Editing a nanobody against RsmG

The target is the 16S rRNA (guanine(527)-N(7))-methyltransferase RsmG from Candidatus Pelagibacteraceae.

Target sequence: MQKEEVLQILKKKIGFSYNSVDKLEIYHDFLIKSNKKYNLISKNTEKNIWHRHILDSAQLLLFINLKSKTVIVDLGTGAGFPGLVLAIYGDSIPFHVKLYEKSPVKRAFLREIIKKLTLKKC

Starting nanobody, numbered sequentially along its chain: QVQLVESGGGLVQAGGSLRLSCAASGFTPGYYIMYWYRQAPGKEREWVAAIENGNGDTEYADSVKGRFTISRDNAKNTVYLQMNSLKPEDTAVYYCYVNRGGQYWGQGTQVTVSA

Predicted starting complex, target first:
Amino acid sequence: MQKEEVLQILKKKIGFSYNSVDKLEIYHDFLIKSNKKYNLISKNTEKNIWHRHILDSAQLLLFINLKSKTVIVDLGTGAGFPGLVLAIYGDSIPFHVKLYEKSPVKRAFLREIIKKLTLKKC
Amino acid sequence: QVQLVESGGGLVQAGGSLRLSCAASGFTPGYYIMYWYRQAPGKEREWVAAIENGNGDTEYADSVKGRFTISRDNAKNTVYLQMNSLKPEDTAVYYCYVNRGGQYWGQGTQVTVSA
Repeated sequence: MQKEEVLQILKKKIGFSYNSVDKLEIYHDFLIKSNKKYNLISKNTEKNIWHRHILDSAQLLLFINLKSKTVIVDLGTGAGFPGLVLAIYGDSIPFHVKLYEKSPVKRAFLREIIKKLTLKKC
Repeated sequence: QVQLVESGGGLVQAGGSLRLSCAASGFTPGYYIMYWYRQAPGKEREWVAAIENGNGDTEYADSVKGRFTISRDNAKNTVYLQMNSLKPEDTAVYYCYVNRGGQYWGQGTQVTVSA
């Protein structure tokens, strides 16, 4: 599935704004750059991050009733999937995402991207 | 490389109109979204409007809905922001933006709306 098809699904069916799409693009680009150093995702899926990681994570939103005070816990989030994708969607909605990751390297990546995107509810 | 050049800013009375232009160059063919942002003195940069390359779908910030129209001319590779019914609170530097293999900003064009 090509990036354009993924973005159409994210906007039309799931409800991402263009602002949230821009944050997803920043996240995507930073993940590719960081993956050269840290092996955050497999090389097989690196060629199709939009479909295999971003869209797969975002599809959870079709099955979750997100309200104010909702807290989502992402155990072993790795490179931030699904938790960061959900947090980017919810940046304009008052719910909270907690990310847990044992690896110090992956935690450093997660802290950096949260800062870059100015994600307040992580 | 990608270059974005804004023009069309100026001084206008409240209730007036301006059309901003963003001339884009250095793009590879394909899918992208062009954005307008603005930044008033002492405030954070805020999103104003977006237009999708290809299907032409648009989205607007609530503060400008019904007053501003984003459009593009594919032949000129130029994006426009038509601003009608301008208010003093629309006073800002307006920036064209694209994220395509990196974040690219224009230099900005000043819009000043007097009471």

None of these binders has been made or tested, so every structure and binding effect is a computed prediction.

Candidate 1. Q: What happens when the starting nanobody takes Glu52 to Gln in CDR2 and Tyr97 to Asn in CDR3? A: The predicted loss is large, and the start remains the working design. Glu52 originally hydrogen-bonds to target Gln8 and Tyr18, while Tyr97 lies against target Asp22 and hydrogen-bonds to it. Asparagine may be too short to replace that tyrosine, but the candidate cannot be placed reliably and neither edit is isolated.

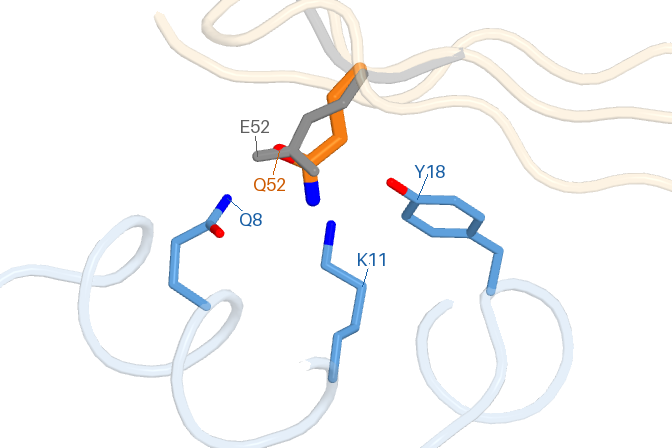
Glu52 to Gln is overlaid on the earlier pose, with the old side chain gray, the new one orange, and target Gln8, Lys11 and Tyr18 blue. Each close-up shows one of several predicted models, with close polar atoms joined by dashes; the text counts only contacts that most of the models share.

Candidate 2. Q: How does Tyr97 to Trp fare alongside Thr58 to Ser in CDR2? A: They bring a large predicted loss and an uncertain binding position. Thr58 only grazes target Tyr18, so suspicion falls on tryptophan, which is bulkier than tyrosine and has no hydroxyl to offer target Asp22.

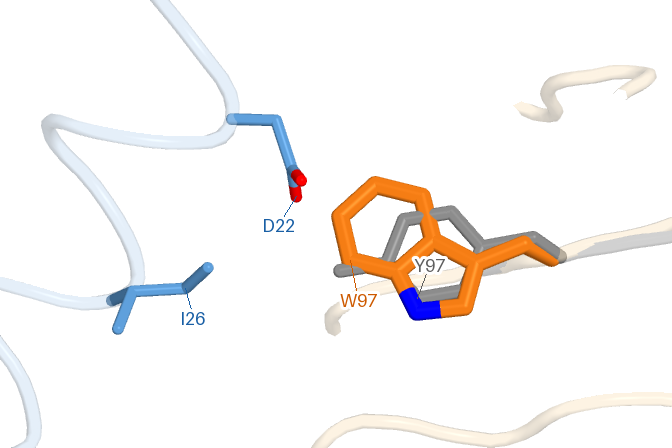
Tyr97 to Trp is overlaid on the earlier pose beside target Asp22 and Ile26.

Candidate 3. Q: What about Ile33 to Trp in CDR1, with Tyr97 to Asn? A: Another large predicted loss follows, with no dependable model of the complex. Tryptophan may crowd target Tyr18, where Ile33 normally rests, and asparagine may lose the bond to target Asp22.

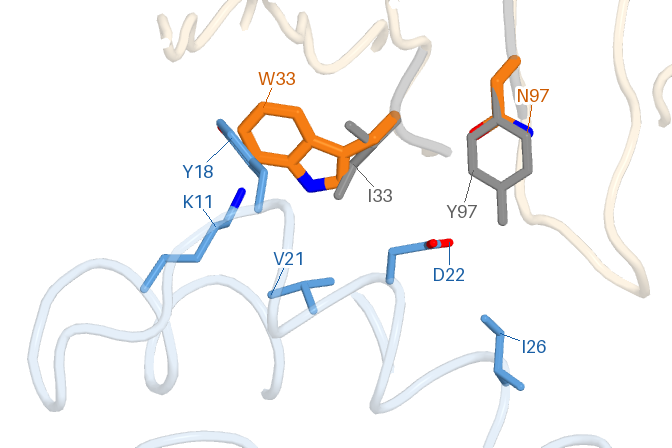
Ile33 to Trp and Tyr97 to Asn are overlaid on the earlier pose near target Tyr18, Val21 and Asp22.

Candidate 4. Q: What comes of Pro29 to Ala in CDR1, with Glu52 to Gln? A: Predicted binding is about unchanged, and neither edit is kept. Binder position 29 makes no lasting contact either way. Gln52 rests against target Tyr18, giving up two hydrogen bonds but removing a negative charge near target Glu4, effects that may cancel. This tolerance points to Asn97 as the likelier problem in candidate 1.

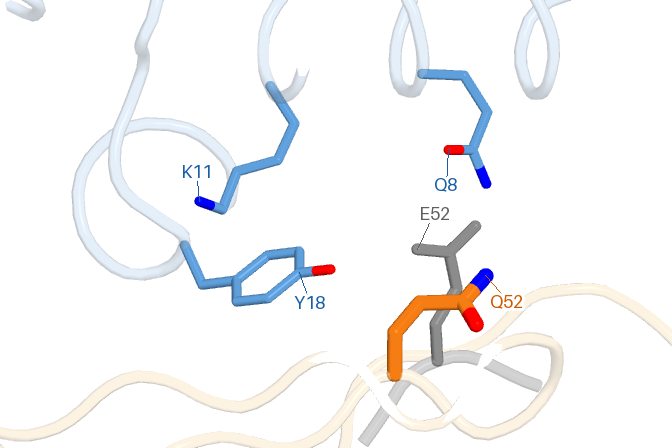
Glu52 to Gln appears with target Gln8, Lys11 and Tyr18.

Candidate 5. Q: How does CDR1 respond to Ile33 to Leu and Tyr35 to Arg? A: The result is a large predicted loss. Both original residues touch target Tyr18, and Tyr35 also hydrogen-bonds to its backbone and lies against target Asp22. Flexible arginine may be a poor substitute for the ring, though the new contacts are uncertain and leucine could share the blame.

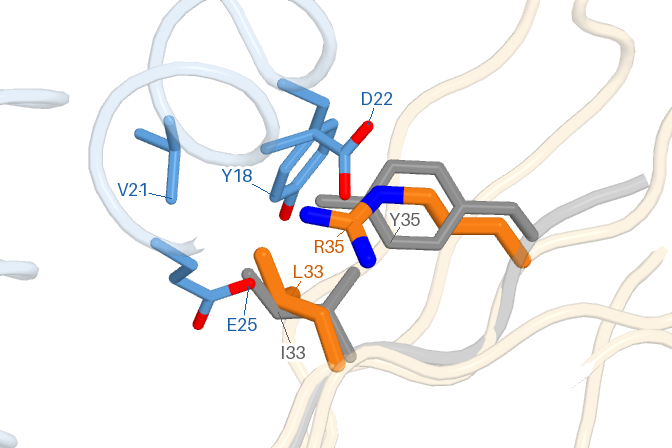
Tyr35 to Arg and Ile33 to Leu appear with target Tyr18, Val21, Asp22 and Glu25.

Candidate 6. Q: What does Ala50 to Trp in CDR2 do alone? A: It causes a large predicted loss, leaving no convincing placement. Alanine's methyl group sits against target Tyr18, where there is probably no room for a double ring.

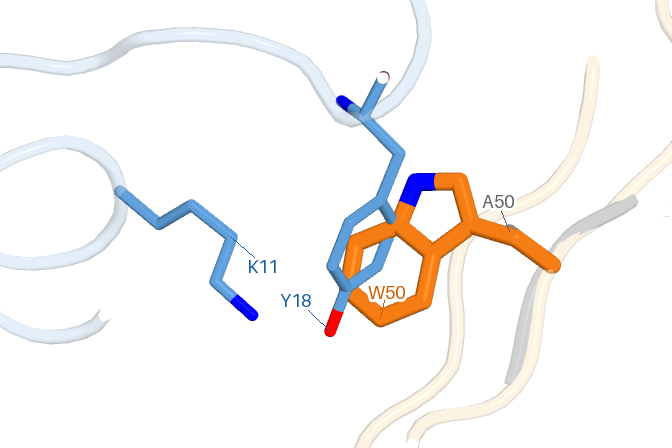
Ala50 to Trp is overlaid on the earlier pose beside target Lys11 and Tyr18.

Candidate 7. Q: What if Gly54 to Arg in CDR2 accompanies Tyr97 to Lys? A: This is a predicted gain, and both edits enter the working design. Where glycine has no stable contact, Arg54 forms a salt bridge with target Glu4. Lys97 replaces tyrosine's hydrogen bond to target Asp22 with a salt bridge, and the binder's framework Tyr37 gains a hydrogen bond to the same aspartate. Positive charge plausibly suits these acidic sites, although this pair cannot show which edit matters.

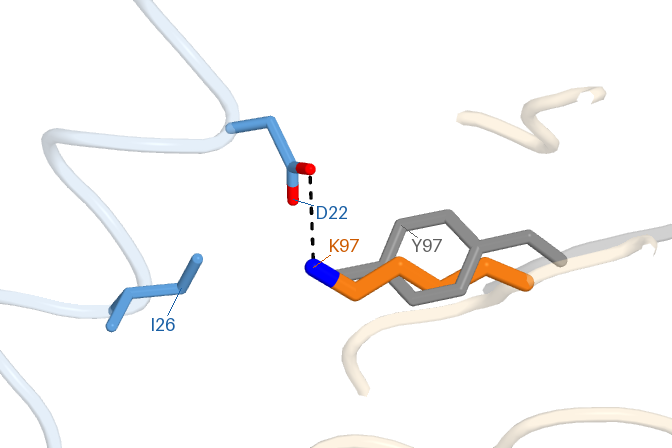
Tyr97 to Lys appears with target Asp22 and Ile26.

Candidate 8. Q: Where do Tyr31 to Lys in CDR1 and Gln103 to Val in CDR3 lead? A: They lead to a large predicted loss. Tyr31 touches target Glu4 and Leu7, and Gln103 touches target Ile26. Removing the ring or shortening the glutamine may spoil that packing, but no trustworthy structure distinguishes the two.

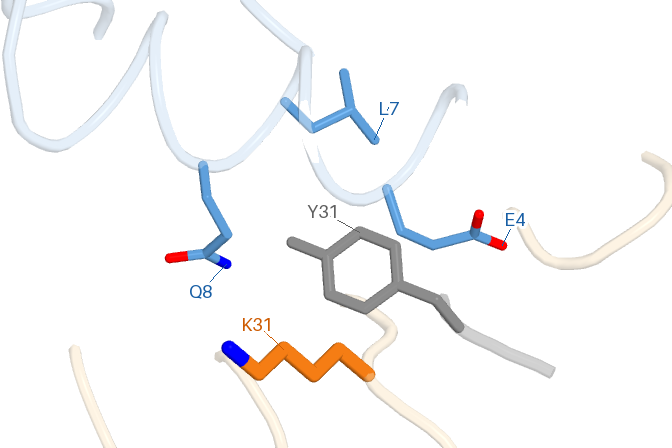
Tyr31 to Lys appears with target Glu4, Leu7 and Gln8.

Candidate 9. Q: What is the effect of Arg54 to Pro? A: The prediction stays about level, so Arg54 remains. Proline loses the salt bridge to target Glu4, and binder Tyr35 loses a hydrogen bond, while binder Asn99 and Gln103 gain bonds to target Glu25 and Asp29. Arginine thus seems dispensable, suggesting that Lys97 contributes more to candidate 7.

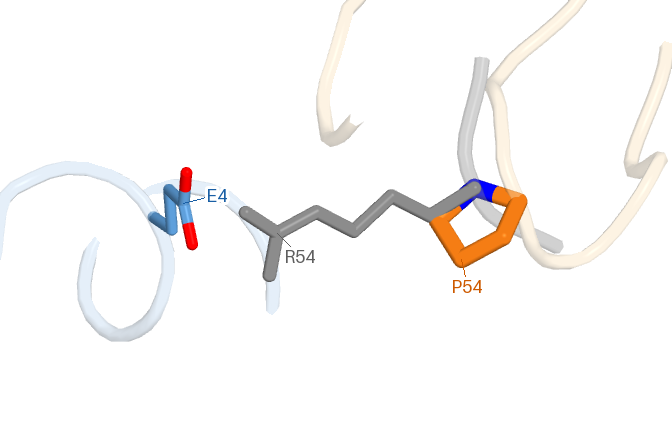
Arg54 to Pro appears with target Glu4.

Candidate 10. Q: How does Tyr35 to Glu turn out? A: A large predicted loss results, with the nanobody's position unresolved. Tyr35 nestles against target Tyr18 and Asp22 and hydrogen-bonds to their backbones. Glutamate removes the ring and probably meets repulsion from target Asp22 and Glu25.

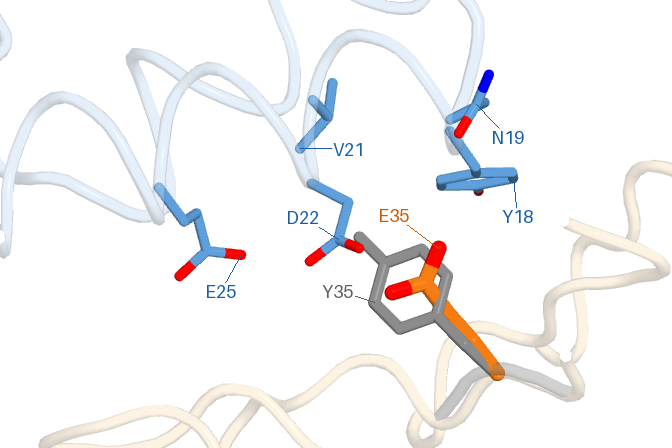
Tyr35 to Glu is overlaid on the earlier pose near target Tyr18, Asp22 and Glu25.

Candidate 11. Q: What follows from Asp57 to Glu in CDR2? A: There is little predicted change, and Asp57 stays. The longer acid preserves the salt bridge to target Lys12 and adds packing and a hydrogen bond with target Tyr18. Binder Glu52 meanwhile loses both its hydrogen bonds, perhaps offsetting those additions.

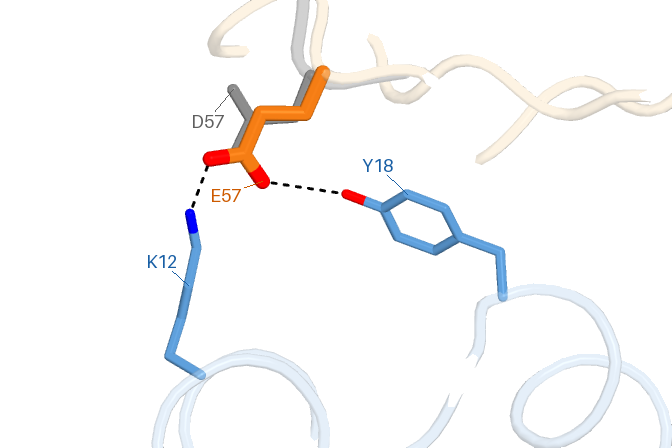
Asp57 to Glu appears with target Lys12 and Tyr18.

Candidate 12. Q: What do Pro29 to Asp and Glu52 to Asn do together? A: They yield a predicted gain and join the working design. Binder Asp29 has no persistent contact, and Asn52 merely brushes target Tyr18, dropping glutamate's hydrogen bonds. Binder Asp57 now bonds to target Tyr18, while binder Tyr35 trades its bond to that residue's backbone for one to target Glu25. These shifts may help, as may less repulsion from target Glu4, but the contacts give no clear explanation.

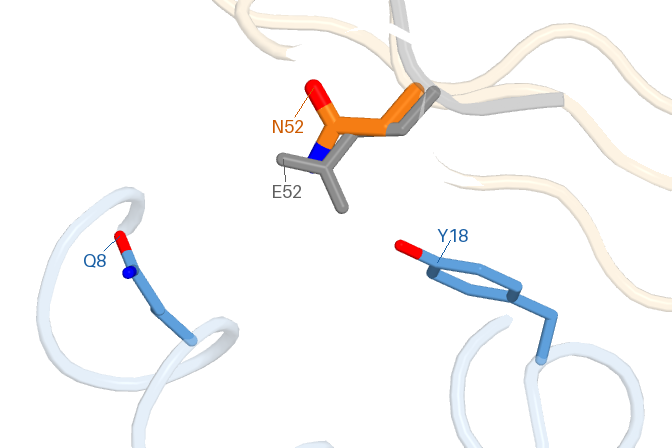
Glu52 to Asn appears with target Gln8 and Tyr18.

Candidate 13. Q: What about Glu59 to Asp in CDR2 and Asn99 to Leu in CDR3? A: The pair gives a predicted loss and is dropped. Asp59 still contacts target Ser17 and Tyr18 but loses the salt bridge to target Lys11. Leu99 lies against target Glu25 and Ile26, yet cannot supply asparagine's hydrogen bonds to target Asp22 and Glu25. The added packing apparently fails to repay the missing polar contacts.

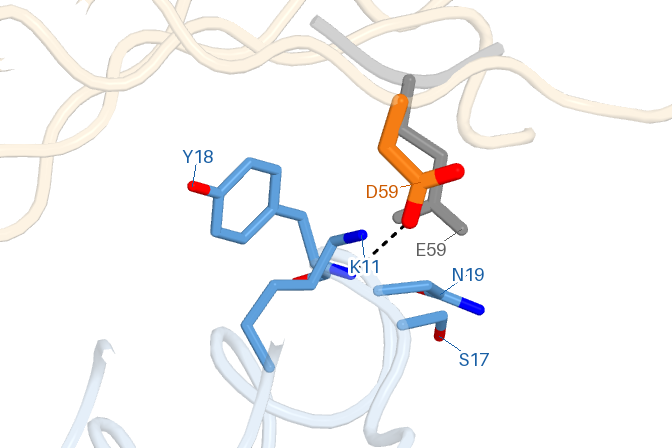
Glu59 to Asp appears with target Lys11, Ser17, Tyr18 and Asn19.

Candidate 14. Q: How does Gly102 to Asp in CDR3 fare? A: A predicted gain carries it into the working design. Glycine's backbone hydrogen bond to target Asp29 gives way to a salt bridge with target Lys33. An acid probably suits this spot because it reaches a positive charge beyond the target's acidic stretch.

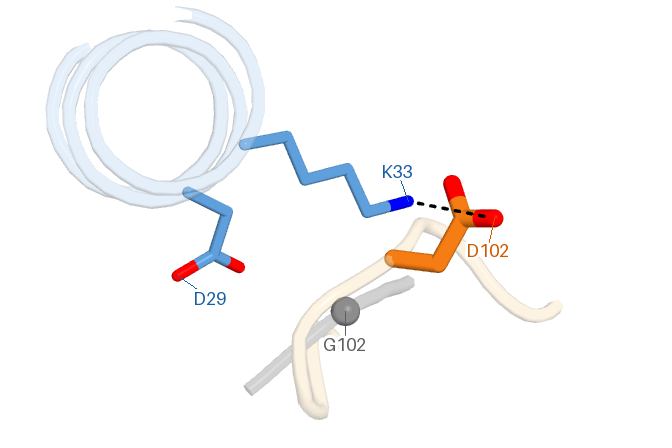
Gly102 to Asp appears with target Asp29 and Lys33.

Candidate 15. Q: What happens with Tyr35 to Asp and Gln103 to Glu? A: The predicted loss is large, and no reliable complex emerges. Tyr35 engages target Tyr18, Asp22 and Glu25, while Gln103 leans on target Ile26. Both edits put negative charge near the acidic stretch. Given candidate 10, replacing the tyrosine may be enough to explain the result.

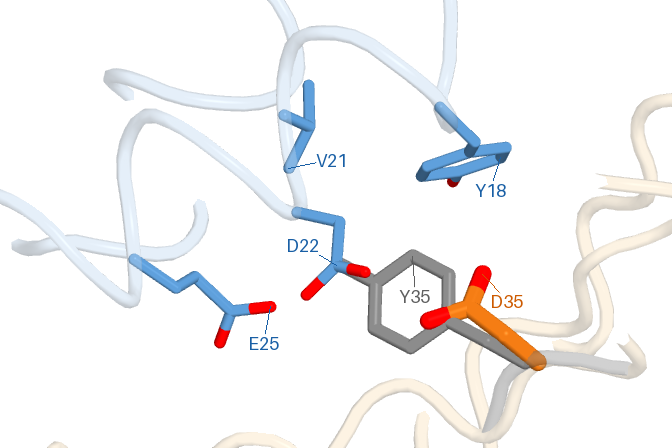
Tyr35 to Asp is overlaid on the earlier pose near target Tyr18, Asp22 and Glu25.

Candidate 16. Q: What does Lys97 to Met do? A: This single edit produces a large predicted loss and leaves the binding geometry in doubt. Methionine is similar in size but cannot form lysine's salt bridge with target Asp22, which appears to need a polar partner of suitable reach and shape.

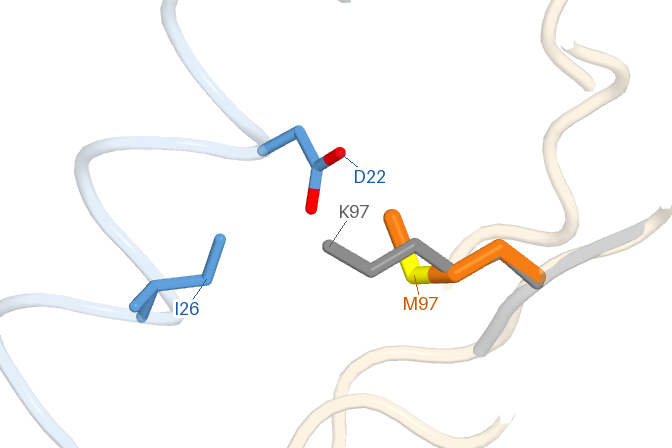
Lys97 to Met is overlaid on the earlier pose beside target Asp22 and Ile26.

The best design is candidate 14, carrying Pro29 to Asp, Glu52 to Asn, Gly54 to Arg, Tyr97 to Lys and Gly102 to Asp. Its predicted gain over the start is large, and its interface is modelled with moderate confidence.

Final sequence: QVQLVESGGGLVQAGGSLRLSCAASGFTDGYYIMYWYRQAPGKEREWVAAINNRNGDTEYADSVKGRFTISRDNAKNTVYLQMNSLKPEDTAVYYCKVNRGDQYWGQGTQVTVSA

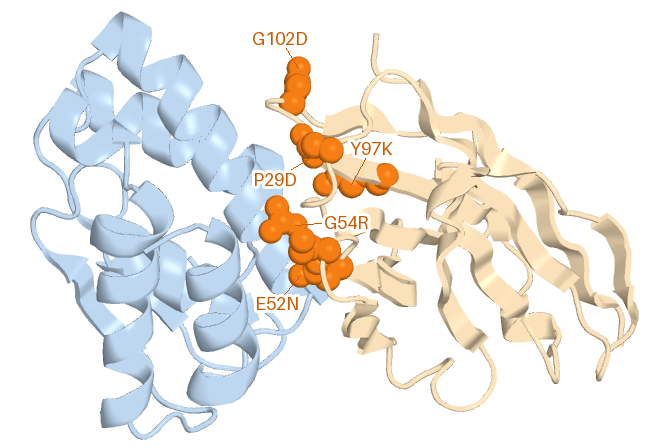
The final complex shows the target in pale blue and the binder in pale orange, with side chains that differ from the start as orange spheres.

The predictions favor a binder that fits closely around target Tyr18 and complements the neighboring charges. Binder Ile33, Tyr35 and a small Ala50 supply that fit, with Trp47 against target Asn19. Acids at binder positions 57 and 59 pair with target Lys12 and Lys11. Either acid serves at 57, whereas the bridge from 59 seems to need glutamate's length.

Along target Asp22 and Glu25, the predictions favor hydrogen-bond donors at binder positions 35, 37 and 99, with lysine at 97. Farther on, binder Gln103 covers target Ile26 and binder Asp102 pairs with target Lys33. Binder positions 29, 52 and 54 look more forgiving. The changes to avoid are a charged replacement for Tyr35, great bulk at 50, and nonpolar side chains at 97 or, less certainly, 99.